User: Here are a nanobody and its target, NrdH-redoxin from an Actinomycetes bacterium. How does the starting design sit?

Target: MTAVTYYGAEWCSDCRRSKKLMDTLGVAYLEQNVEESAELAAKAEAIAGRKNIPVIVFEDGVHLVEPSDADLYAELKIRGLAT

Starting nanobody: QVQLVESGGSLVQPGGSLRLSCAASGRTDSIYAMGWFRQAPGKEREFVAAIRFSGGKTNYADSAKGRFTLSRDNTKNTVYLQMNSLKPDDTAVYYCAAAAGRRVGGSSVSIVYWGQGTQVTVSS

Co-folded model of the target and the binder:
């Protein structure tokens, strides 16, 4: 069970950037590739309230949509999820 | 909207101590964590310490462990960073940060607010 769920797609450059940052910081996350399922795409949209990706969801239900690297870094560090 | 005001930055000698304060005002009821980041000239902003309000859990960067202590006065929406055994490498602008939730769609999105920074200089 991971503390982070990531909704993204390989065609999406913002998604690849955020995924790379999480990988670099040693963050454990569940990858949900929205290309694989209309259900996953709909789920990400329902969480974010819009179609933009990536959507990154934390265990308390708070999320980020299409964050900058600075905002994602800050959130992960504040939550103690990054090494 | 949340406003953050830092204070306490100063010039100190190596081995000295400083206490930084950050007071949050505005719509503070949605803040779920506060902490400190720092940025030295020519470097990227880096994490120092944060406290999550639920459960009172703190975490520190490796460079801060054992030397810095983060504490919170929840009656004033204020956090403090006690910095001991300061080294020249600690020289930086220290920024307060607050993470707050805002309702968007069916859940809450995080927004990180930043203060203007307070300069800490450790120099002989």
């Amino acid at each position: 069970m991971t503390a982070v769920t990531y909704y993204g797609a390989e065609w999406c450059s913002d998604c690849r950037r955020s995924k790379k940052l999480m990988d670099t910081l040693g963050v454990a996350y569940l990858e949900q590739n929205v290309e694989e399922s209309a259900e996953l795409a709909a789920k990400a949209e329902a969480i974010a309230g819009r179609k933009n990706i990536p959507v990154i969801v934390f265990e308390d239900g708070v999320h980020l949509v299409e964050p900058s690297d600075a905002d994602l870094y800050a959130e992960l560090k504040i939550r103690g999820l990054a090494t | 909207q949340v406003q953050l005001v830092e204070s306490g930055g100063s010039l100190v000698q190596p081995g000295g101590s400083l206490r930084l304060s950050c007071a949050a005002s505005g719509r503070t009821d949605s803040i779920y964590a506060m902490g400190w980041f720092r940025q030295a000239p020519g470097k990227e902003r880096e994490f120092v310490a944060a406290i999550r309000f639920s459960g009172g859990k703190t975490n520190y960067a490796d460079s801060a462990k054992g030397r810095f202590t983060l504490s919170r006065d929840n009656t004033k929406n204020t956090v403090y960073l006690q910095m001991n055994s300061l080294k020249p490498d600690d020289t930086a602008v220290y920024y307060c940060a607050a993470a707050a939730g805002r309702r968007v769609g069916g859940s809450s999105v995080s927004i990180v607010y930043w203060g203007q920074g307070t300069q800490v200089t450790v120099s002989s």

Reply: Structures and outcomes here are computed, not measured, with each effect resting on how a prediction rates the interface. Numbering is sequential along each chain.

In CDR3, Ser108 and Ser110 pair backbone to backbone with the target's strand at His63. CDR1's Tyr32 lies against target Val62 and hydrogen-bonds to Glu75. Framework residues Phe37, Phe47 and Trp114, together with CDR2, cover the target helix running through Tyr73, Ala74, Lys77, Ile78 and Arg79.

User: What does S108V do in CDR3?

Reply: Predicted binding is essentially unchanged. Valine keeps serine's backbone hydrogen bonds to target His63 and adds a nonpolar contact with Val62. The pairing evidently needs no hydroxyl here. The starting design remains the parent.

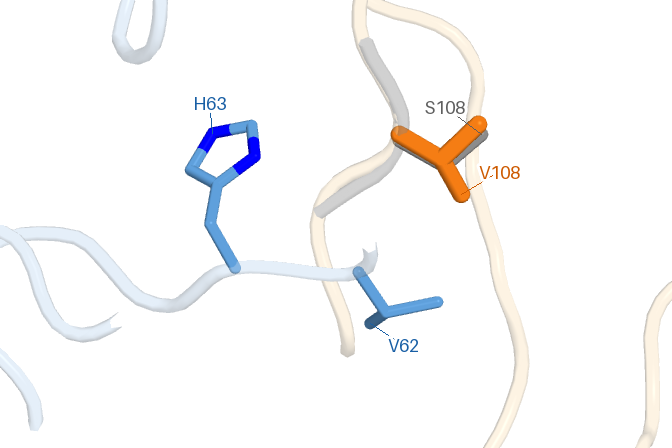
S108V beside target Val62 and His63, with the old side chain gray, the new one orange and target residues blue. In every panel, a dashed line is a polar contact in that particular model; the description keeps to bonds found in a majority of the models.

User: And Y32Q/S108Y/V109T?

Reply: This variant is predicted to destabilize the complex. Gln32 trades tyrosine's contacts with target Val62 and Glu75 for hydrogen bonds to Asp60 and Arg79. Tyr108 reaches Val62, but Thr109 only grazes His63, where valine sat snugly. Either loss could matter, and no substitution is isolated.

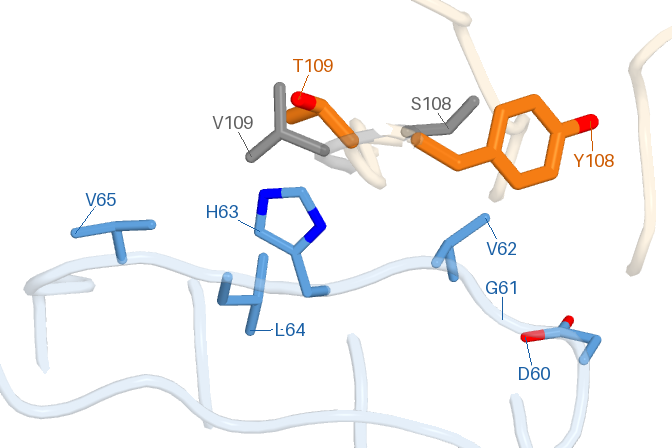
S108Y and V109T along the target stretch from Asp60 to Val65.

User: What about S107T, also in CDR3?

Reply: The calculation shows no real preference. Threonine retains a hydroxyl and the hydrogen bonds to target His63 and the Ile47 backbone. Its extra methyl adds no apparent contact, and the parent stays.

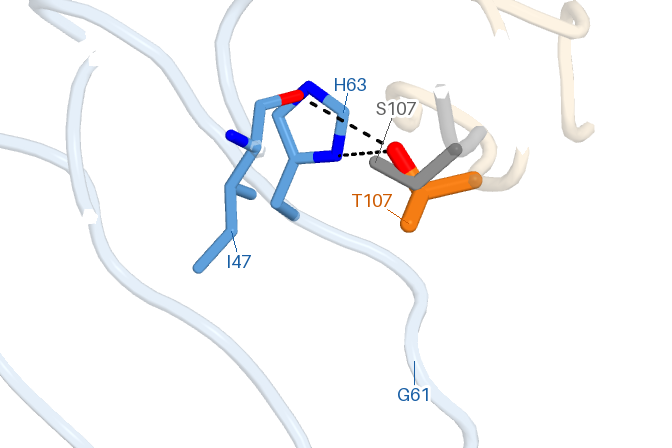
S107T with target Ile47, Gly61 and His63.

User: How does N59D/A99V/S108Y fare?

Reply: Predicted affinity decreases sharply. CDR2's Asn59 hydrogen-bonds to the backbone of target Lys77, and aspartate loses that link, plausibly because it cannot donate to a carbonyl. Val99 and Tyr108 gain contacts with target Ile78 and Val62, though added bulk could also be at fault.

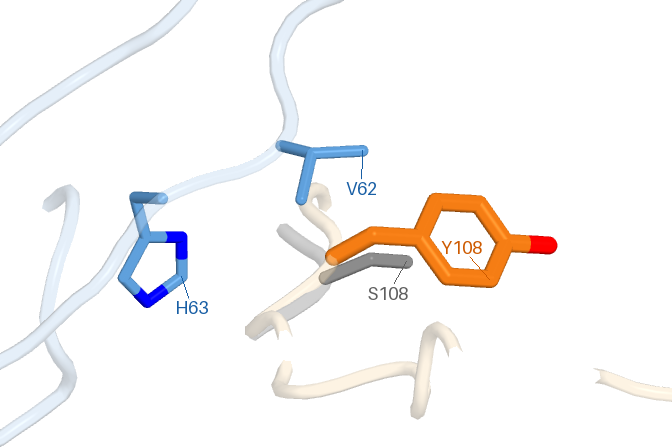
S108Y next to target Val62 and His63.

User: What happens with S110V?

Reply: It is strongly disfavored by the calculation, which no longer places the nanobody reliably. Ser110 pairs with the target's His63 backbone and hydrogen-bonds to Glu75. Valine removes the hydroxyl and adds a branch, so lost bonding, crowding or both may be responsible.

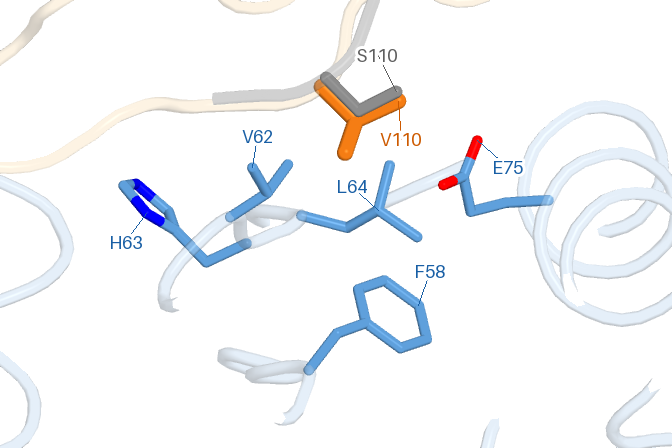
S110V among target Phe58, Val62, His63, Leu64 and Glu75.

User: And A50S, in CDR2?

Reply: Predicted affinity stays about level. Serine still rests against target Ile78 and adds a hydrogen bond to its backbone. However, the binder's Arg52 loses its hold on target Arg79 while the two positive charges remain close. Gain and loss may cancel, and Ala50 stays.

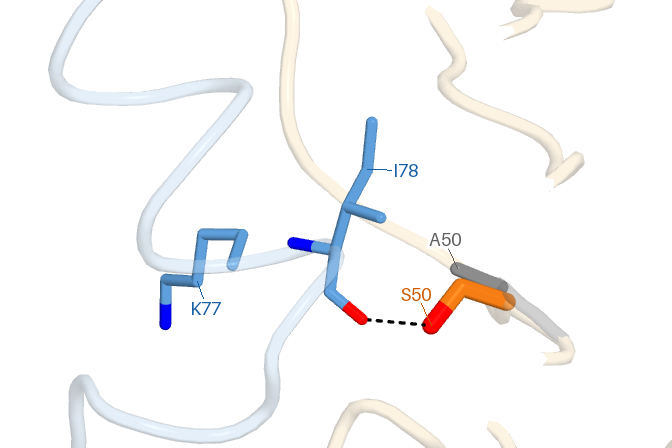
A50S near target Lys77 and Ile78.

User: What does Y32M/N59Q/V112T do?

Reply: Predicted binding is greatly reduced, and the modelled pose is too uncertain to read contacts from. Methionine lacks Tyr32's ring and hydroxyl, while glutamine lengthens the side chain that reaches the target's Lys77 backbone. Val112 only skims target Glu75 in the parent. Their effects cannot be separated.

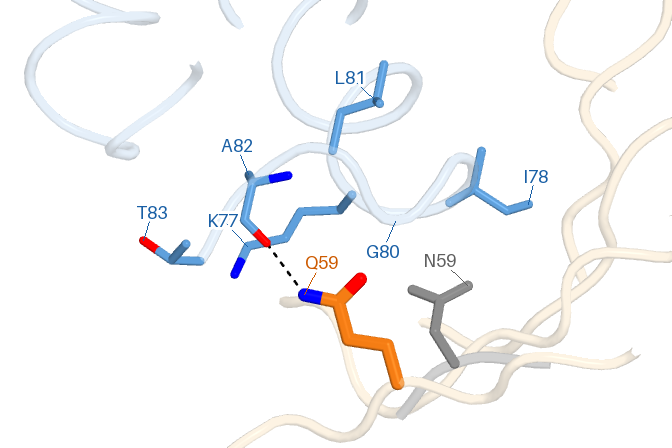
N59Q by target Lys77, Ile78 and Gly80 to Thr83.

User: How about A99P/S108Q/S110D, all in CDR3?

Reply: The calculation disfavors it. Pro99 gains contact with target Ile78, but Gln108 loses the backbone-to-backbone pairing with His63, and the binder's Ser107 loses its bond to that histidine. Asp110 keeps its own pairing yet puts a negative charge beside target Glu75, probably turning attraction into repulsion.

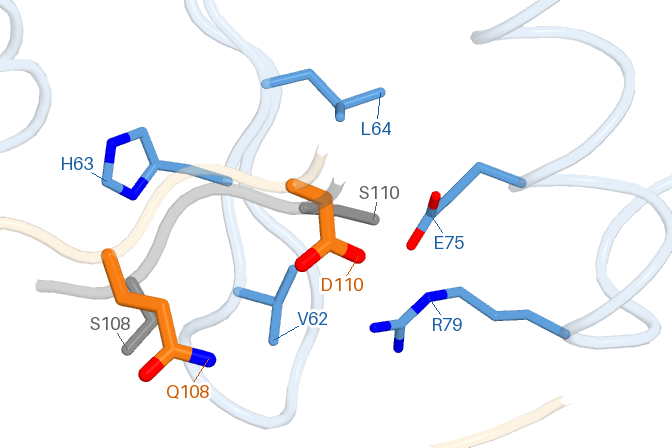
S110D and S108Q with target Val62, His63, Leu64, Glu75 and Arg79.

User: And V104Y/V109L/S110T?

Reply: This set is predicted to destabilize the complex severely, which the contacts do not readily explain. Tyr104 loses only a marginal touch, and the binder's Arg52 loses a bond to target Arg79. Meanwhile Leu109 spreads across target His63, Leu64 and Val65, and Thr110 keeps serine's hydrogen bonds while touching more of the strand. Extra contact need not mean a better fit.

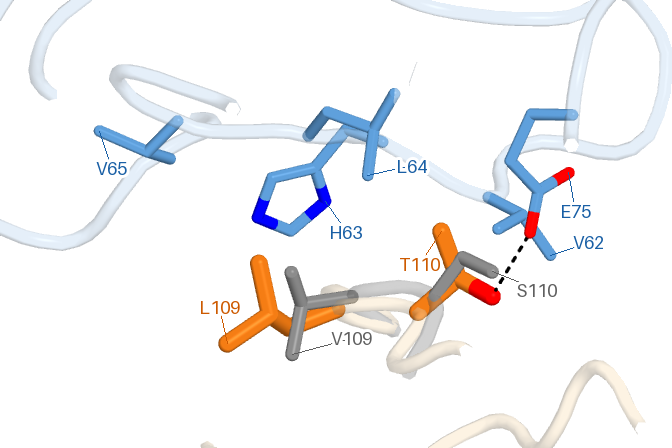
S110T and V109L against target Val62 to Val65 and Glu75.

User: What does Y32H do alone?

Reply: Predicted affinity falls steeply. Histidine loses both the contact with target Val62 and the hydrogen bond to Glu75, merely brushing Glu75 and Arg79. Its smaller, more polar ring seems unable to fill tyrosine's place between strand and helix.

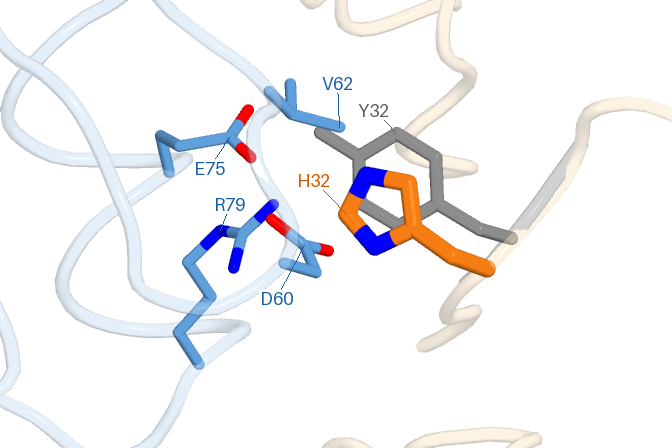
Y32H with target Asp60, Val62, Glu75 and Arg79.

User: What about A50I/S108Y/V109Q?

Reply: Predicted binding is reduced. Ile50 still meets target Ile78, Tyr108 reaches Val62, and Gln109 adds a hydrogen bond to His63. Along the helix, though, the binder's Phe37 loses Ile78 and Asn59 loses its bond to Lys77. Isoleucine's bulk may displace these neighbors, but it is not tested alone.

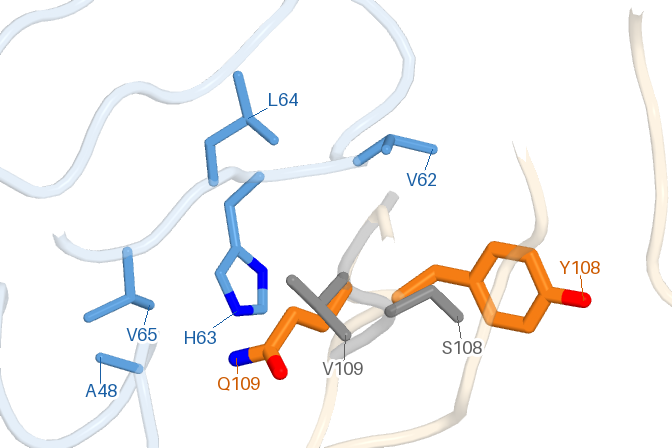
S108Y and V109Q near target Ala48 and Val62 to Val65.

User: How does V112T fare by itself?

Reply: It is predicted to stabilize the complex, and this variant becomes the parent. The contacts offer no explanation, since either side chain just skims target Glu75. Threonine has valine's shape with a hydroxyl replacing a methyl, which may better suit the acidic surroundings.

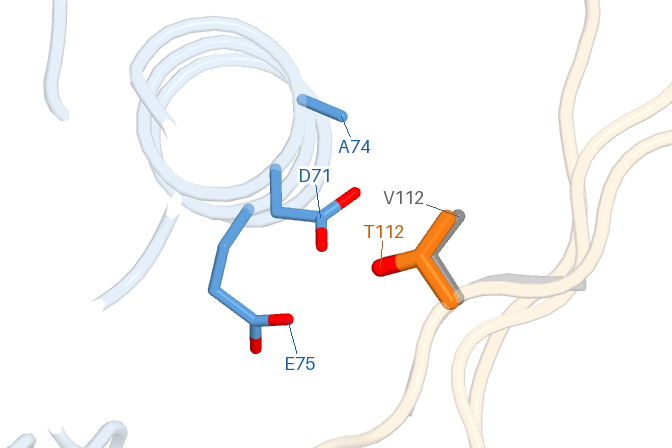
V112T beside target Asp71, Ala74 and Glu75.

User: On that parent, what does Y32R/S108F/T112D do?

Reply: It is heavily disfavored by the calculation, and no dependable binding geometry emerges. Arginine replaces the ring that meets target Val62, phenylalanine adds bulk at the strand pairing, and aspartate brings negative charge near target Glu75. Any of these could contribute.

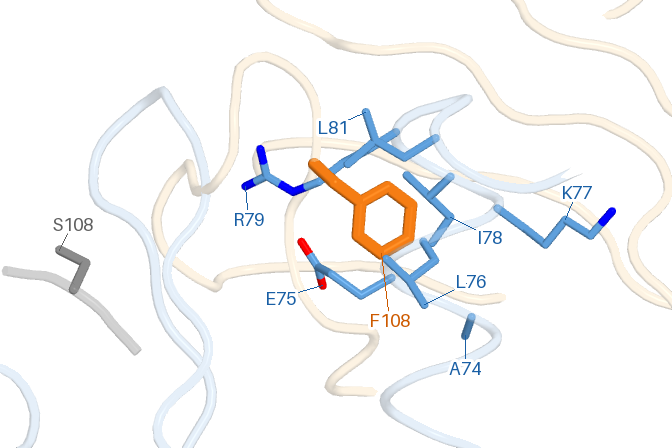
S108F, with the variant laid onto the parent's pose, and target Ala74 to Arg79 and Leu81.

User: And Y32N/R52Y/V109H?

Reply: Again predicted affinity decreases greatly, with the nanobody's placement unresolved. The substitutions alter the parent's contacts with target Val62 and Glu75, with Arg79, and with His63, respectively. Shortening Tyr32 is a reasonable suspect given Y32H, but the others may share the cost.

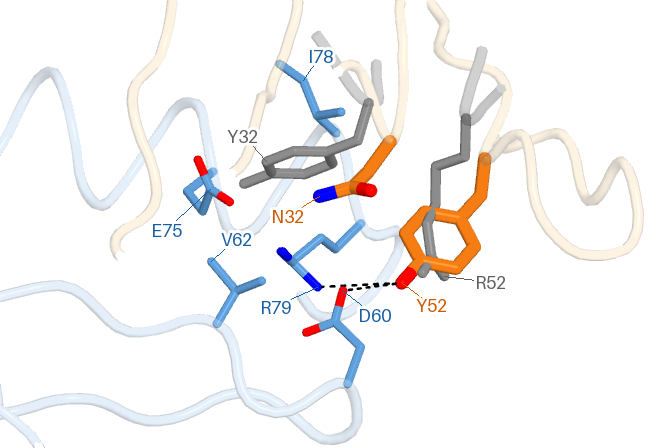
R52Y and Y32N with target Asp60, Val62, Glu75, Ile78 and Arg79.

User: What happens with V109E?

Reply: Predicted binding hardly changes. Glutamate preserves valine's contact with target His63 and forms a salt bridge with Arg50 on a target loop. Exposed salt bridges often barely repay the water they displace, which may apply here. The parent keeps valine.

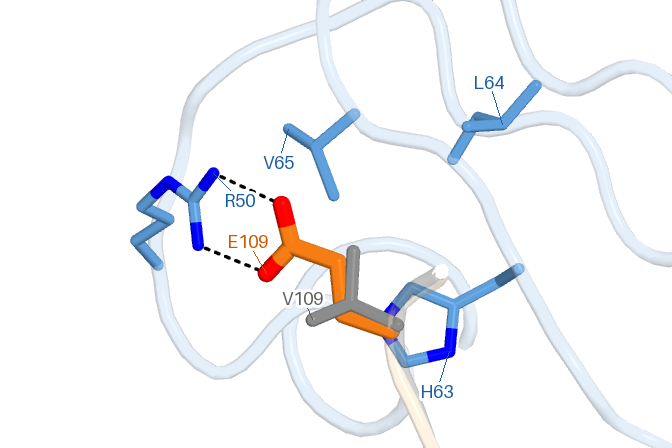
V109E with target Arg50, His63, Leu64 and Val65.

User: What about A33G/S108V/V109E?

Reply: Predicted affinity increases, and all three substitutions carry forward. Val108 adds contact with target Val62, and Glu109 bridges to Arg50. CDR1 position 33 only brushes target Ile78, as alanine or glycine. Nearby, the binder's Tyr32 settles against Glu75, Arg52 gains Ile78, and Phe37 shifts from Ile78 to Lys77. S108V and V109E are each neutral alone, so the gain may come from glycine allowing that adjustment or from the combination.

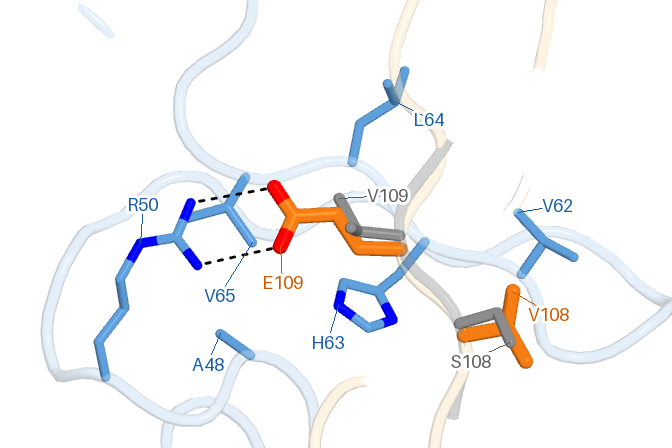
V109E and S108V with target Ala48, Arg50 and Val62 to Val65.

User: How does Y32F/G35A/T112S compare with that parent?

Reply: The calculation rates them about equally, so the parent stays. Phe32 gives up the hydrogen bond to target Glu75 but lies against Val62. Ala35 gains contact with target Ile78, and Ser112 touches Asp71 as threonine does in this parent. The ring at 32 may matter more than its hydroxyl, although the other substitutions could mask a cost.

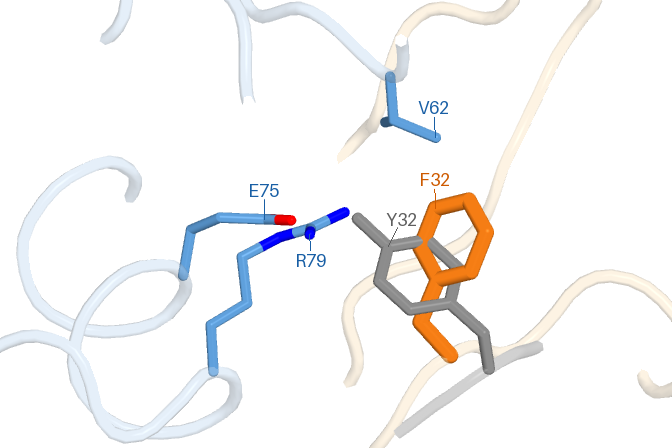
Y32F among target Val62, Glu75 and Arg79.

User: And Y32K/N59V/S110T?

Reply: Predicted binding is much reduced, leaving no trustworthy pose. Lysine removes the ring beside target Glu75, valine cannot make asparagine's hydrogen bond to the Lys77 backbone, and threonine adds a branch at the strand pairing. The blame cannot be apportioned.

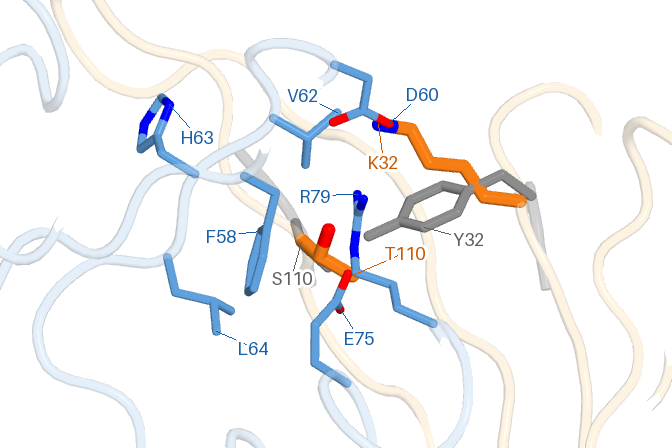
S110T and Y32K, with the variant laid onto the parent's pose, near target Val62, His63, Leu64, Glu75 and Arg79.

User: Which design comes out best, and what does this target want?

Reply: The best carries A33G/S108V/V109E/V112T. Its modelled interface is confident, and its predicted binding is much improved over the start.

Final nanobody: QVQLVESGGSLVQPGGSLRLSCAASGRTDSIYGMGWFRQAPGKEREFVAAIRFSGGKTNYADSAKGRFTLSRDNTKNTVYLQMNSLKPDDTAVYYCAAAAGRRVGGSVESITYWGQGTQVTVSS

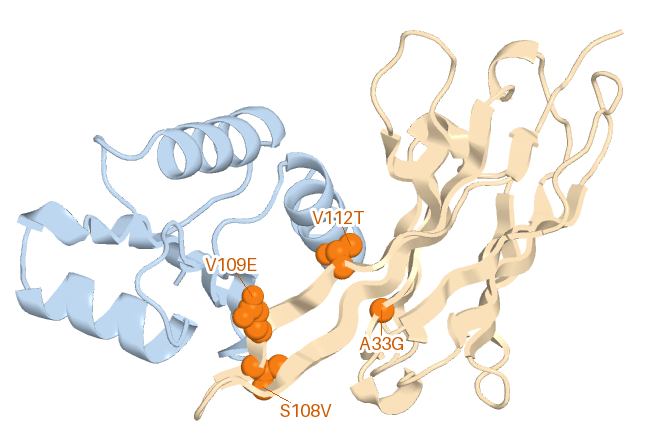
The whole final complex, with the target pale blue, the binder pale orange and side chains that differ from the start as orange spheres.

The predictions favor a binder that pairs with the target's His63 strand while covering the neighboring helix. Backbone at binder positions 108 and 110 makes the pairing, supported by a small hydroxyl side chain at 107. Position 110 favors serine, compact and able to bond to target Glu75. Valine at 108 and glutamate at 109 suit target Val62 and Arg50, but improve the prediction only in the variant that also has Gly33.

Toward the helix, the predictions favor tyrosine at 32, with phenylalanine apparently tolerated, and threonine at 112 near target Asp71 and Glu75. The best design also retains a small residue at 50 against target Ile78, Arg52 against Ile78 and Arg79, and Asn59 bonded to the Lys77 backbone. Framework aromatics Phe37, Phe47 and Trp114 cover the helix around target Tyr73 and Ala74, though they are never varied.

The clearest substitutions to avoid are Y32H and S110V, each strongly disfavored alone. Combined variants also caution against nonaromatic residues at 32, replacing Asn59, threonine at 110, tyrosine at 108, and aspartate at 110 or 112 near target Glu75.